The starting design is an antibody Fv set against a DUF493 domain-containing protein from the Bacteroidota/Chlorobiota group. Everything said here about structures and binding comes from computed predictions, not measurements.

Target sequence: MKLKGKIKSNGIGKQAKDFNKEQVNYPITFNFKAMMDAHIDDDENKQSLAEAFNKFDIKHSYTDKKISSKGTYVSFTYKITIVSKQIMNEFYAHLKTVNGLKFAL

Starting design: VH: EVQLQQPGPVLVKPGASVRMSCKASGYSLTIYFFNWVKQSHGKSLEWIGIINPILGMAKYNQKFKGKATLTVDTSSSTAYMELNSLTSEDSAVYYCTRTRIFLGTNTILHYWGQGTSVTVSS VL: DVVLTQTPLSLPVNIGDQASISCKSTKSLLYYKDLYYLDWYLQKPGQSPQLLIYLVEWRFSGVPDRFSGSGSGTDFTLKISRVEAEDLGVYYCFQALFPPTFGSGTKLEIK

This is the structural model for those sequences.
């Protein structure tokens, strides 16, 4: 079986053209959940998160806290606004360095 | 809200290939990875693979290497899966799903498309 | 591959009953101290699966508090304190600490 169109990347090129008009809009606001080590005081954990947000000028407001059943982890929820794809990528990469942060979604 | 749009049912012949789309809409999806999941008729679910929409890099379940090819168009928030050399064992519903994890190695399948039913018939 | 075995395979209940579903893994799902990579999904009739619980015990947004998860090591449990009609369907556990795999499924049904 041979296909002339196989070498033209027809599907991808055409779809890219069609979908570029539906570009993702920044800024984007969403709920960010950070699971922190509960052996670190809440104020210290919140400070670490605030420093991470402020490093990239990310607007944030604290909304909620939940403690794991064994008390090992505490989840902090923030409503955050990220203004560009570049800041999103840099923030995502920076999270690996945040002290006490074990999981984030 | 995040929505995942998948095409409706397709009927294909053995030996053919099929390429299905998963178009994400709503707010920004550059931080969400795309997954694909196979559900054979009335049976369990199988994870096929995951693709990073920023880097375009995919990781596959070993069972599906060579069978499935995952790609993404980041400008349109659309993921694609191509299945080649179709046999009757490929007849299934195929879901696209999204994972939102900023830190961690887990795959959490947060949002699911409605699925595309593929029927391979001789 | 990590195999997730669910029991029972079929769980008939009356509305208002408590339901309990077990998931057993062939390998420990411990990622980090007290943090286990085990999630639960519900597939209602004619629908796509939906996330219920992640990381053993954390309910996803909009999931009622009658759903609870517990467990450690290789043994995990999903409980529904008072079954409602919209809870009917097939429940799957899922892990992605290793190459991702789903459980065998448990059908929650009336009677």
């Amino acid at each position: 079986m041979k296909l002339k169109g196989k070498i033209k990347s027809n599907g991808i090129g055409k779809q890219a053209k069609d979908f570029n008009k539906e570009q993702v809009n920044y800024p984007i606001t969403f709920n960010f959940k950070a699971m922190m080590d509960a052996h670190i005081d809440d104020d210290e954990n919140k400070q670490s998160l605030a420093e991470a947000f402020n490093k990239f000028d990310i607007k944030h407001s604290y909304t909620d806290k939940k403690i794991s059943s064994k008390g090992t982890y505490v989840s902090f929820t923030y409503k955050i606004t990220i203004v560009s794809k570049q800041i999103m990528n840099e923030f995502y990469a920076h999270l690996k360095t945040v002290n006490g942060l074990k999981f984030a979604l | 809200e995040v929505q995942l749009q998948q095409p409706g049912p397709v009927l294909v012949k053995p030996g053919a290939s099929v390429r299905m789309s998963c178009k994400a809409s709503g707010y920004s999806l550059t931080i969400y990875f795309f997954n694909w999941v196979k559900q054979s008729h009335g049976k369990s679910l199988e994870w096929i693979g995951i693709i990073n929409p920023i880097l375009g890099m995919a990781k596959y379940n070993q069972k599906f290497k060579g069978k499935a090819t995952l790609t993404v168009d980041t400008s349109s928030s659309t993921a694609y899966m191509e299945l080649n050399s179709l046999t009757s064992e490929d007849s299934a519903v195929y879901y696209c799903t999204r994972t939102r994890i900023f830190l961690g190695t887990n795959t959490i399948l947060h949002y699911w498309g409605q699925g595309t039913s593929v029927t391979v018939s001789s | 591959d990590v195999v997730l075995t669910q029991t029972p395979l079929s769980l008939p209940v009356n509305i208002g009953d408590q339901a309990s579903i077990s998931c057993k893994s062939t390998k420990s799902l411990l990622y980090y101290k007290d943090l286990y990579y085990l999630d639960w999904y519900l597939q209602k009739p004619g629908q796509s699966p939906q996330l219920l619980i992640y990381l053993v015990e954390w309910r996803f947004s909009g999931v009622p508090d009658r759903f609870s998860g517990s467990g450690s090591g290789t043994d995990f449990t999903l409980k529904i304190s008072r079954v409602e009609a919209e809870d009917l369907g097939v429940y799957y556990c899922f892990q992605a600490l290793f190459p991702p795999t789903f459980g065998s499924g448990t059908k929650l049904e009336i009677k």

Numbering runs sequentially along each chain. Residues labelled VH or VL belong to the binder, and all others to the target.

CDR-H3 lies along a target strand, where VH Phe102 and VH Leu103 form backbone hydrogen bonds with Ala104. The VH Phe102 ring nestles between strands and a helix, among Phe30, Phe32, Tyr92, Leu95 and Leu105. CDR-L1 and CDR-L2 cover Met35, Tyr73 and the loop from Ser68 to Thr72, while several residues from both chains gather around Phe103.

## Design 1: VH 103 and VL 34

What VH Leu103 to Asn and VL Asp34 to Thr do, basically, is cut predicted binding sharply. In the incumbent, our best design so far, the CDR-H3 leucine rests against Lys96 and Leu101, and the CDR-L1 aspartate forms a salt bridge with Lys70 and a hydrogen bond with Thr72. The variant has no reliable pose, but losing either the greasy surface or the charge could be costly.

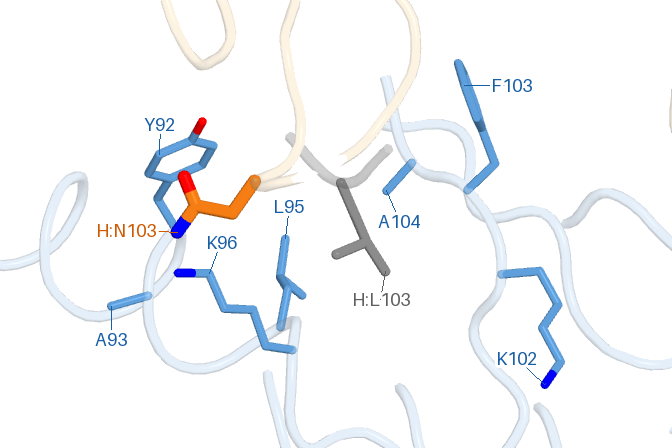
VH Leu103 to Asn, overlaid on the earlier pose near Leu95, Lys96 and Ala104, with the old side chain gray, the new one orange and target residues blue. Each close-up shows one of several predicted models, with close polar atoms joined by dashes; the text follows the consensus of the predictions, so the two can differ.

## Design 2: VH 103 and VL 58

The variant with VH Leu103 to Trp and VL Trp58 to Gln is predicted to underperform the incumbent by a wide margin. Its placement is uncertain. Tryptophan may be too bulky for the leucine's spot, while glutamine gives up a broad CDR-L2 ring that covers Met35, Lys66, Ile67, Ser68 and Ser75.

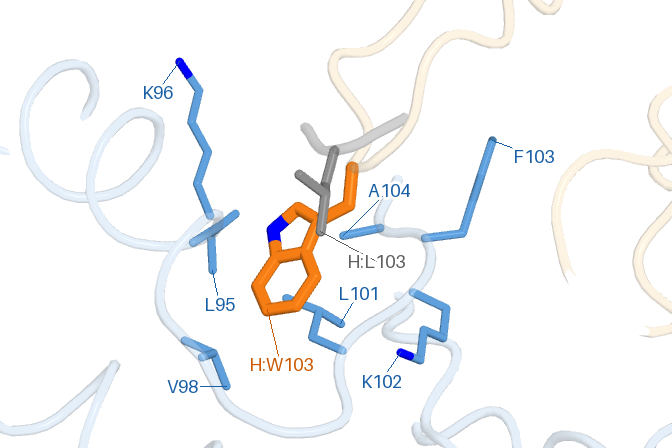
VH Leu103 to Trp, overlaid on the earlier pose near Lys96, Leu101 and Ala104.

## Design 3: VH 100 and VL 55

For binding to the target, VH Arg100 to His with VL Leu55 to Gln is predicted to be harmful. The CDR-H3 arginine donates a hydrogen bond to the Asn31 backbone, and the CDR-L2 leucine touches Met35 and Phe103. No dependable pose emerges, though histidine plausibly lacks the reach, and glutamine may be too polar for those neighbours.

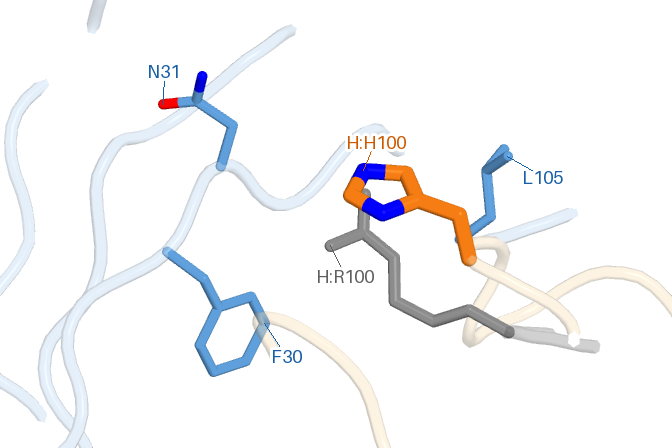
VH Arg100 to His, overlaid on the earlier pose near Phe30, Asn31 and Leu105.

## Design 4: VH 27 and VL 54

Carrying VH Tyr27 to Ser and VL Tyr54 to Asn, the binder is expected to be weaker than the incumbent. It adopts a different pose. The CDR-H1 position loses Ile28, and the VL framework position trades Leu105 for Phe103. Small polar side chains probably cover these hydrophobic spots less well than rings do.

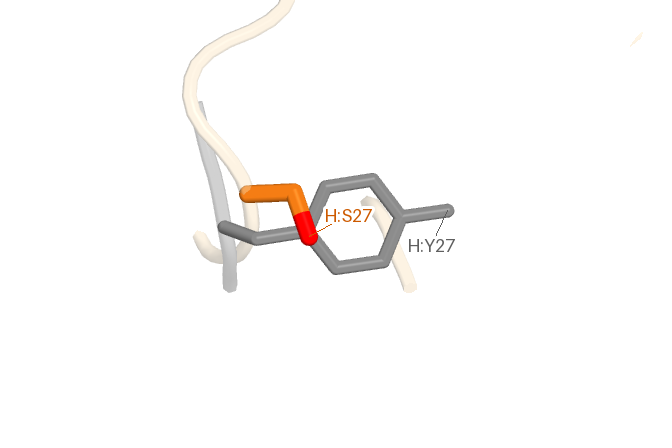
VH Tyr27 to Ser, with the old binder overlaid on the new pose and no target residue close enough to draw.

## Design 5: VH 101 and VL 30

What VH Ile101 to Val and VL Leu30 to Gln do, basically, is boost predicted binding. The CDR-H3 valine, one carbon smaller, still touches Phe103, and the CDR-L1 position has no consistent contact before or after. The pose shifts and VL Tyr32 leaves Tyr73, but these contacts don't explain the gain. Both mutations carry forward in the new incumbent.

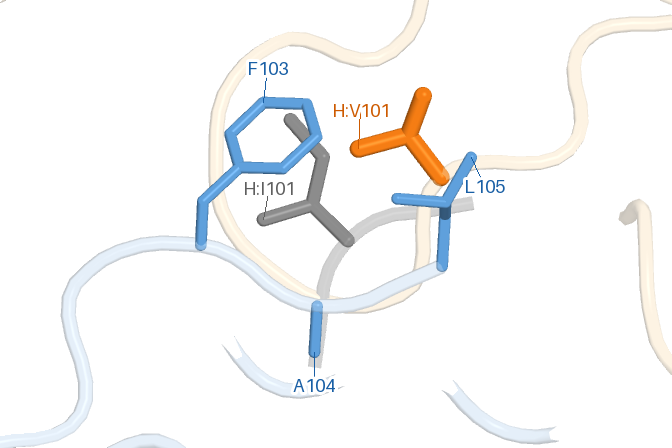
VH Ile101 to Val beside Phe103, Ala104 and Leu105.

## Design 6: VL 34 and VL 58

The variant with VL Asp34 to Asn and VL Trp58 to Ser falls far below the incumbent in predicted binding. It cannot be placed with confidence. Asparagine keeps the aspartate's shape but cannot form its salt bridge with Lys70, and serine offers little of the surface that tryptophan lays over Met35 and Lys66. Either could be responsible.

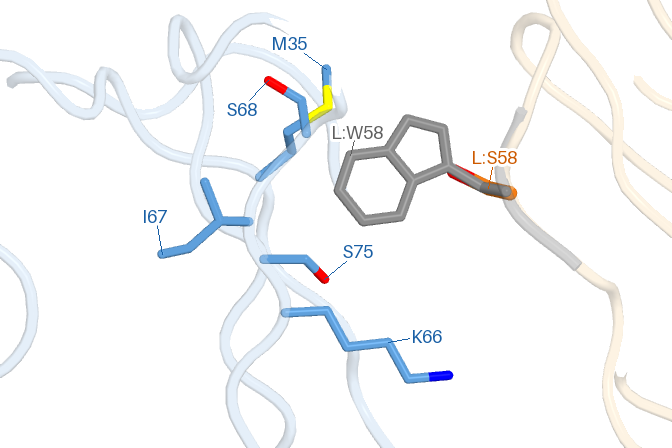
VL Trp58 to Ser, overlaid on the earlier pose near Met35, Lys66, Ser68 and Ser75.

## Design 7: VH 54 and VH 110

For predicted binding, VH Ile54 to Glu with VH His110 to Pro is essentially inconsequential. The CDR-H2 position stays clear of the target with either side chain. In CDR-H3, proline drops the histidine's contact with Leu105 as the pose shifts, suggesting that this contact is dispensable. The incumbent stays.

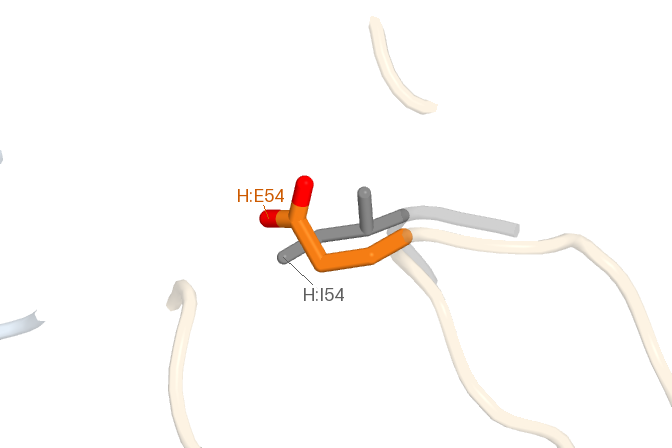
VH Ile54 to Glu, with the old binder overlaid on the new pose and no target residue near enough to show.

## Design 8: VH 104 and VL 32

Carrying VH Gly104 to Trp and VL Tyr32 to Phe, the binder is expected to be much weaker than the incumbent. Where the CDR-H3 glycine only brushed Phe103, tryptophan presses on Leu101, Lys102 and Phe103. But the pose moves: VH Phe102 loses Phe30 and Phe32, VH Val101 loses Phe103, and the new CDR-L1 phenylalanine only grazes Lys102, which the tyrosine leaned on. Added bulk may win local contacts while unseating more valuable ones.

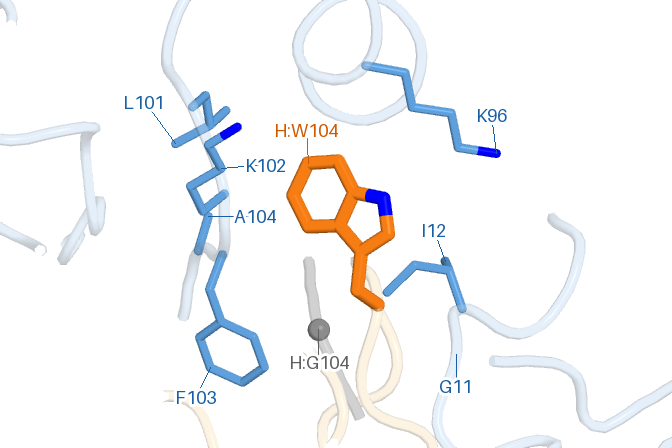
VH Gly104 to Trp beside Leu101, Lys102 and Phe103.

## Design 9: VL 32 and VL 35

What VL Tyr32 to Glu and VL Leu35 to Met do, basically, is leave predicted binding about where it was. Within CDR-L1, glutamate replaces packing against Lys102 with a salt bridge, and methionine keeps the leucine's contacts with target Met35 and Tyr73. In the shifted pose, VL Asp34 loses its salt bridge to Lys70, so gain and loss may cancel. Neither mutation is adopted here.

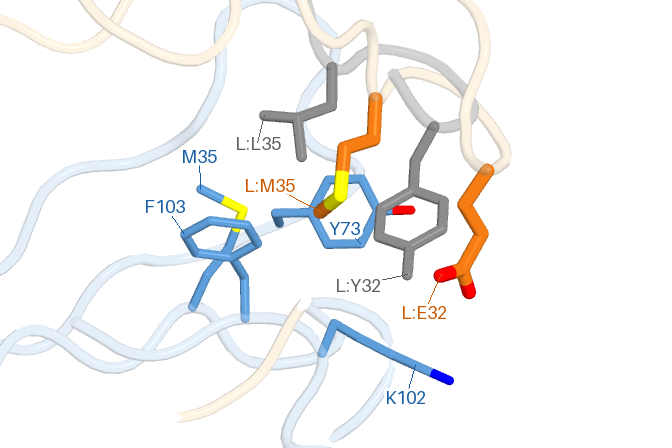
VL Leu35 to Met and VL Tyr32 to Glu among target Met35, Tyr73, Lys102 and Phe103.

## Design 10: VL 37 and VL 58

The variant with VL Tyr37 to Phe and VL Trp58 to Tyr is predicted to underperform the incumbent badly. Its pose is unreliable. The CDR-L1 tyrosine barely reaches Phe103, so suspicion falls on the tryptophan, which spans Met35, Lys66, Ser68 and Ser75. Even another aromatic may be too small there, although this mutation is never tested alone.

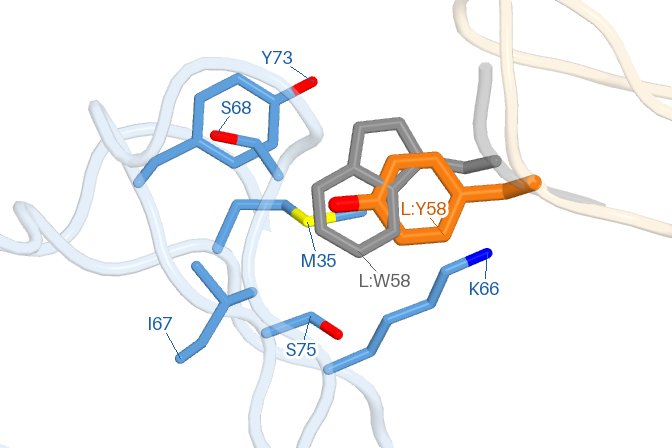
VL Trp58 to Tyr near Met35, Lys66, Ser68, Tyr73 and Ser75.

## Design 11: VL 35 and VL 37

For binding to the target, VL Leu35 to Met with VL Tyr37 to Leu is predicted to be beneficial. The flexible methionine keeps target Met35 and Tyr73 and adds Phe103, which the new leucine, like the tyrosine, only skims.

As the pose shifts, CDR-L1 changes partners. VL Tyr31 hydrogen-bonds to the Lys102 backbone, while Asp37 gains a hydrogen bond from VL Tyr32 and a salt bridge with VL Lys33. These seem to outweigh losses that include the Lys70 salt bridge and the VL Lys33 backbone bond to Tyr73. The methionine brought no net gain in design 9, so credit goes to the pair, and both join the incumbent.

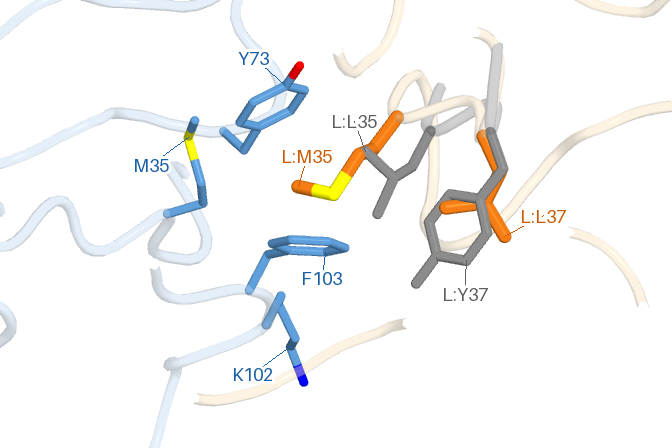
VL Leu35 to Met and VL Tyr37 to Leu among target Met35, Tyr73, Lys102 and Phe103.

## Design 12: VH 109 and VL 32

Carrying VH Leu109 to Val and VL Tyr32 to Glu, the binder is expected to be weaker than the incumbent. Neither side chain at the CDR-H3 position engages the target. Glutamate again pairs with Lys102, but now sacrifices the tyrosine's hydrogen bond to Asp37, which may be why it fares worse than in design 9. VH Phe102 also slips away from Phe30 and Phe32.

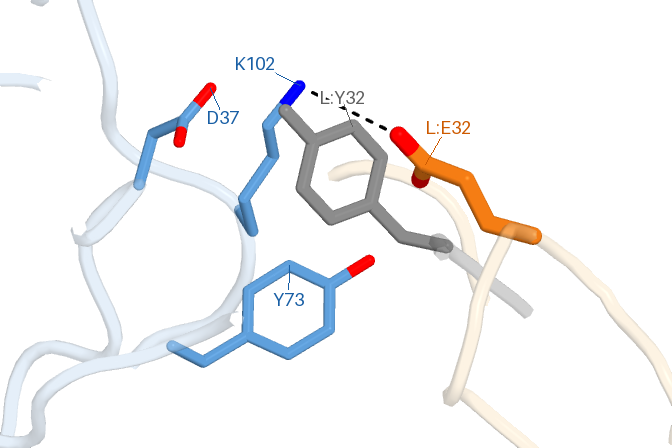
VL Tyr32 to Glu near Asp37, Tyr73 and Lys102.

## Design 13: VH 109 and VL 98

What VH Leu109 to Val and VL Phe98 to Tyr do, basically, is reduce predicted binding. Neither position, in CDR-H3 or CDR-L3, holds a lasting target contact before or after. Yet the pose shifts, VH Val101 leaves Phe103, and VH Phe102 loses Phe30 and Phe32. The effect is presumably indirect, perhaps through how the loops are supported.

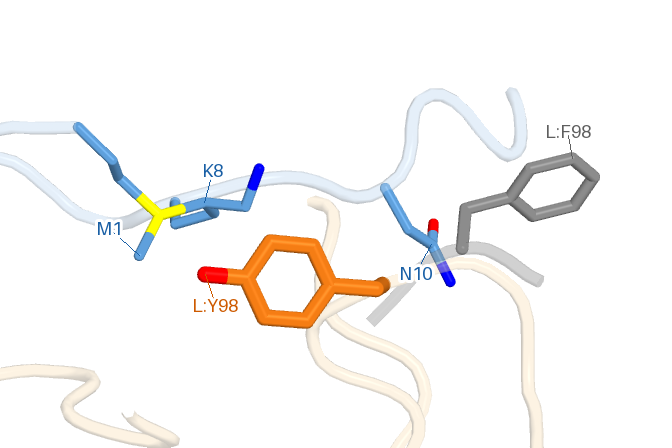
VL Phe98 to Tyr, with the old binder overlaid on the new pose, near Met1, Lys8 and Asn10.

## Design 14: VH 100 and VH 105

The variant with VH Arg100 to Pro and VH Thr105 to Pro trails the incumbent by far in predicted binding. The arginine's bond to Asn31 disappears, as does the threonine's light touch on Phe103. VH Phe102 loses Phe30 and its backbone bond to Ala104. Proline restricts the backbone, so these mutations probably bend CDR-H3 away from its fit along the strand.

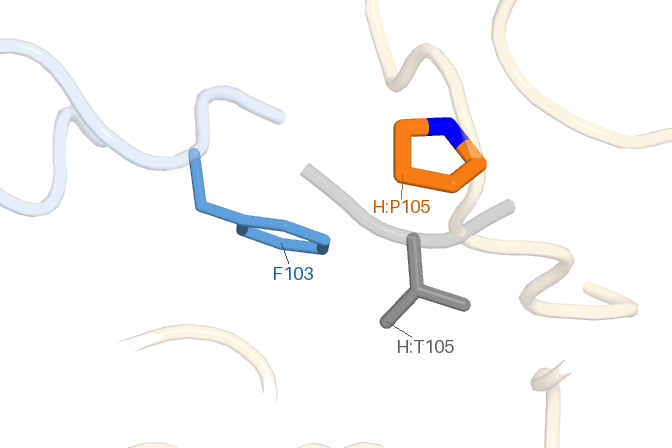
VH Thr105 to Pro near Phe103.

## Design 15: VH 109 and VL 31

For binding to the target, VH Leu109 to Val with VL Tyr31 to Lys is predicted to be very harmful. The valine again makes no steady contact. In CDR-L1, lysine keeps neither the tyrosine's bond to the Lys102 backbone nor its packing on Phe103, and its charge may be unwelcome near Lys102. VH Phe102 again loses Phe30 and Phe32. The drop exceeds those of the other designs with this valine, hinting that the tyrosine matters.

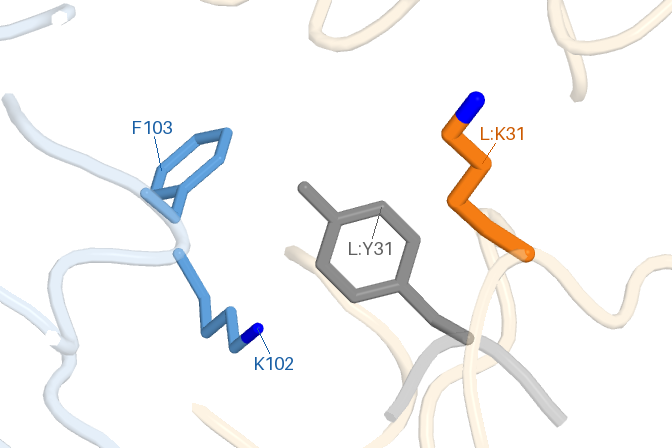
VL Tyr31 to Lys near Lys102 and Phe103.

## Design 16: VH 100 and VL 98

Carrying VH Arg100 to Pro and VL Phe98 to Tyr, the binder is expected to be far weaker than the incumbent. Proline gives up the Asn31 hydrogen bond and merely grazes Leu105, while the CDR-L3 position remains out of contact. VH Phe102 once more parts from Phe30 and Phe32. Every design replacing this arginine fares worse, suggesting its reach is useful, though each has a second mutation.

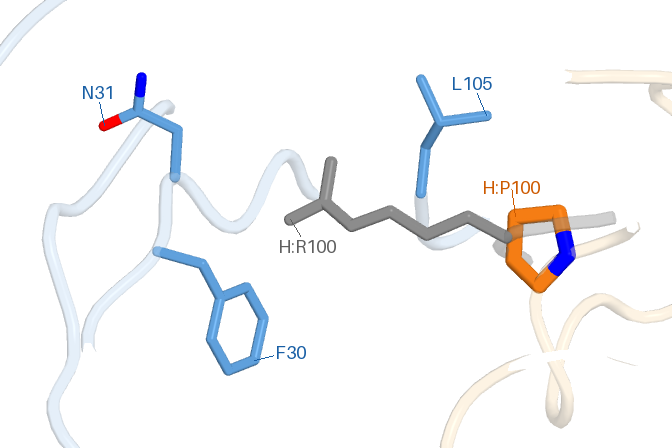
VH Arg100 to Pro near Phe30, Asn31 and Leu105.

## What this target wants

The best design overall is design 11, which carries VH Ile101 to Val, VL Leu30 to Gln, VL Leu35 to Met and VL Tyr37 to Leu. It is predicted to bind far better than the start, with moderate confidence in its interface.

Final design: VH: EVQLQQPGPVLVKPGASVRMSCKASGYSLTIYFFNWVKQSHGKSLEWIGIINPILGMAKYNQKFKGKATLTVDTSSSTAYMELNSLTSEDSAVYYCTRTRVFLGTNTILHYWGQGTSVTVSS VL: DVVLTQTPLSLPVNIGDQASISCKSTKSLQYYKDMYLLDWYLQKPGQSPQLLIYLVEWRFSGVPDRFSGSGSGTDFTLKISRVEAEDLGVYYCFQALFPPTFGSGTKLEIK

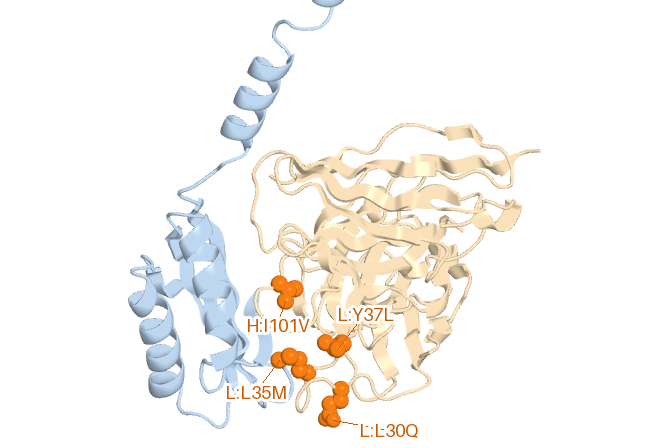
The final complex, with the target pale blue, the binder pale orange and the side chains that differ from the start as orange spheres.

The predictions favor an aromatic ring at VH 102, seated against Phe30, Phe32 and Tyr92. That residue is never mutated, but its loss of Phe30 repeatedly accompanies weaker predicted binding. Around it, they favor leucine at VH 103, backbone pairing with Ala104, a compact hydrophobic residue at VH 101, and arginine at VH 100 reaching Asn31.

On VL, they favor tryptophan at 58 over target Met35, methionine at 35 together with leucine at 37, tyrosine at 31 bonding to the Lys102 backbone, and tyrosine at 32 and lysine at 33 facing Asp37.

Since mutations come in pairs, single-position preferences remain inferences. With that caveat, the predictions argue against proline at VH 100 or VH 105, tryptophan at VH 103 or VH 104, anything smaller at VL 58, and assuming that a residue away from the target is free to change.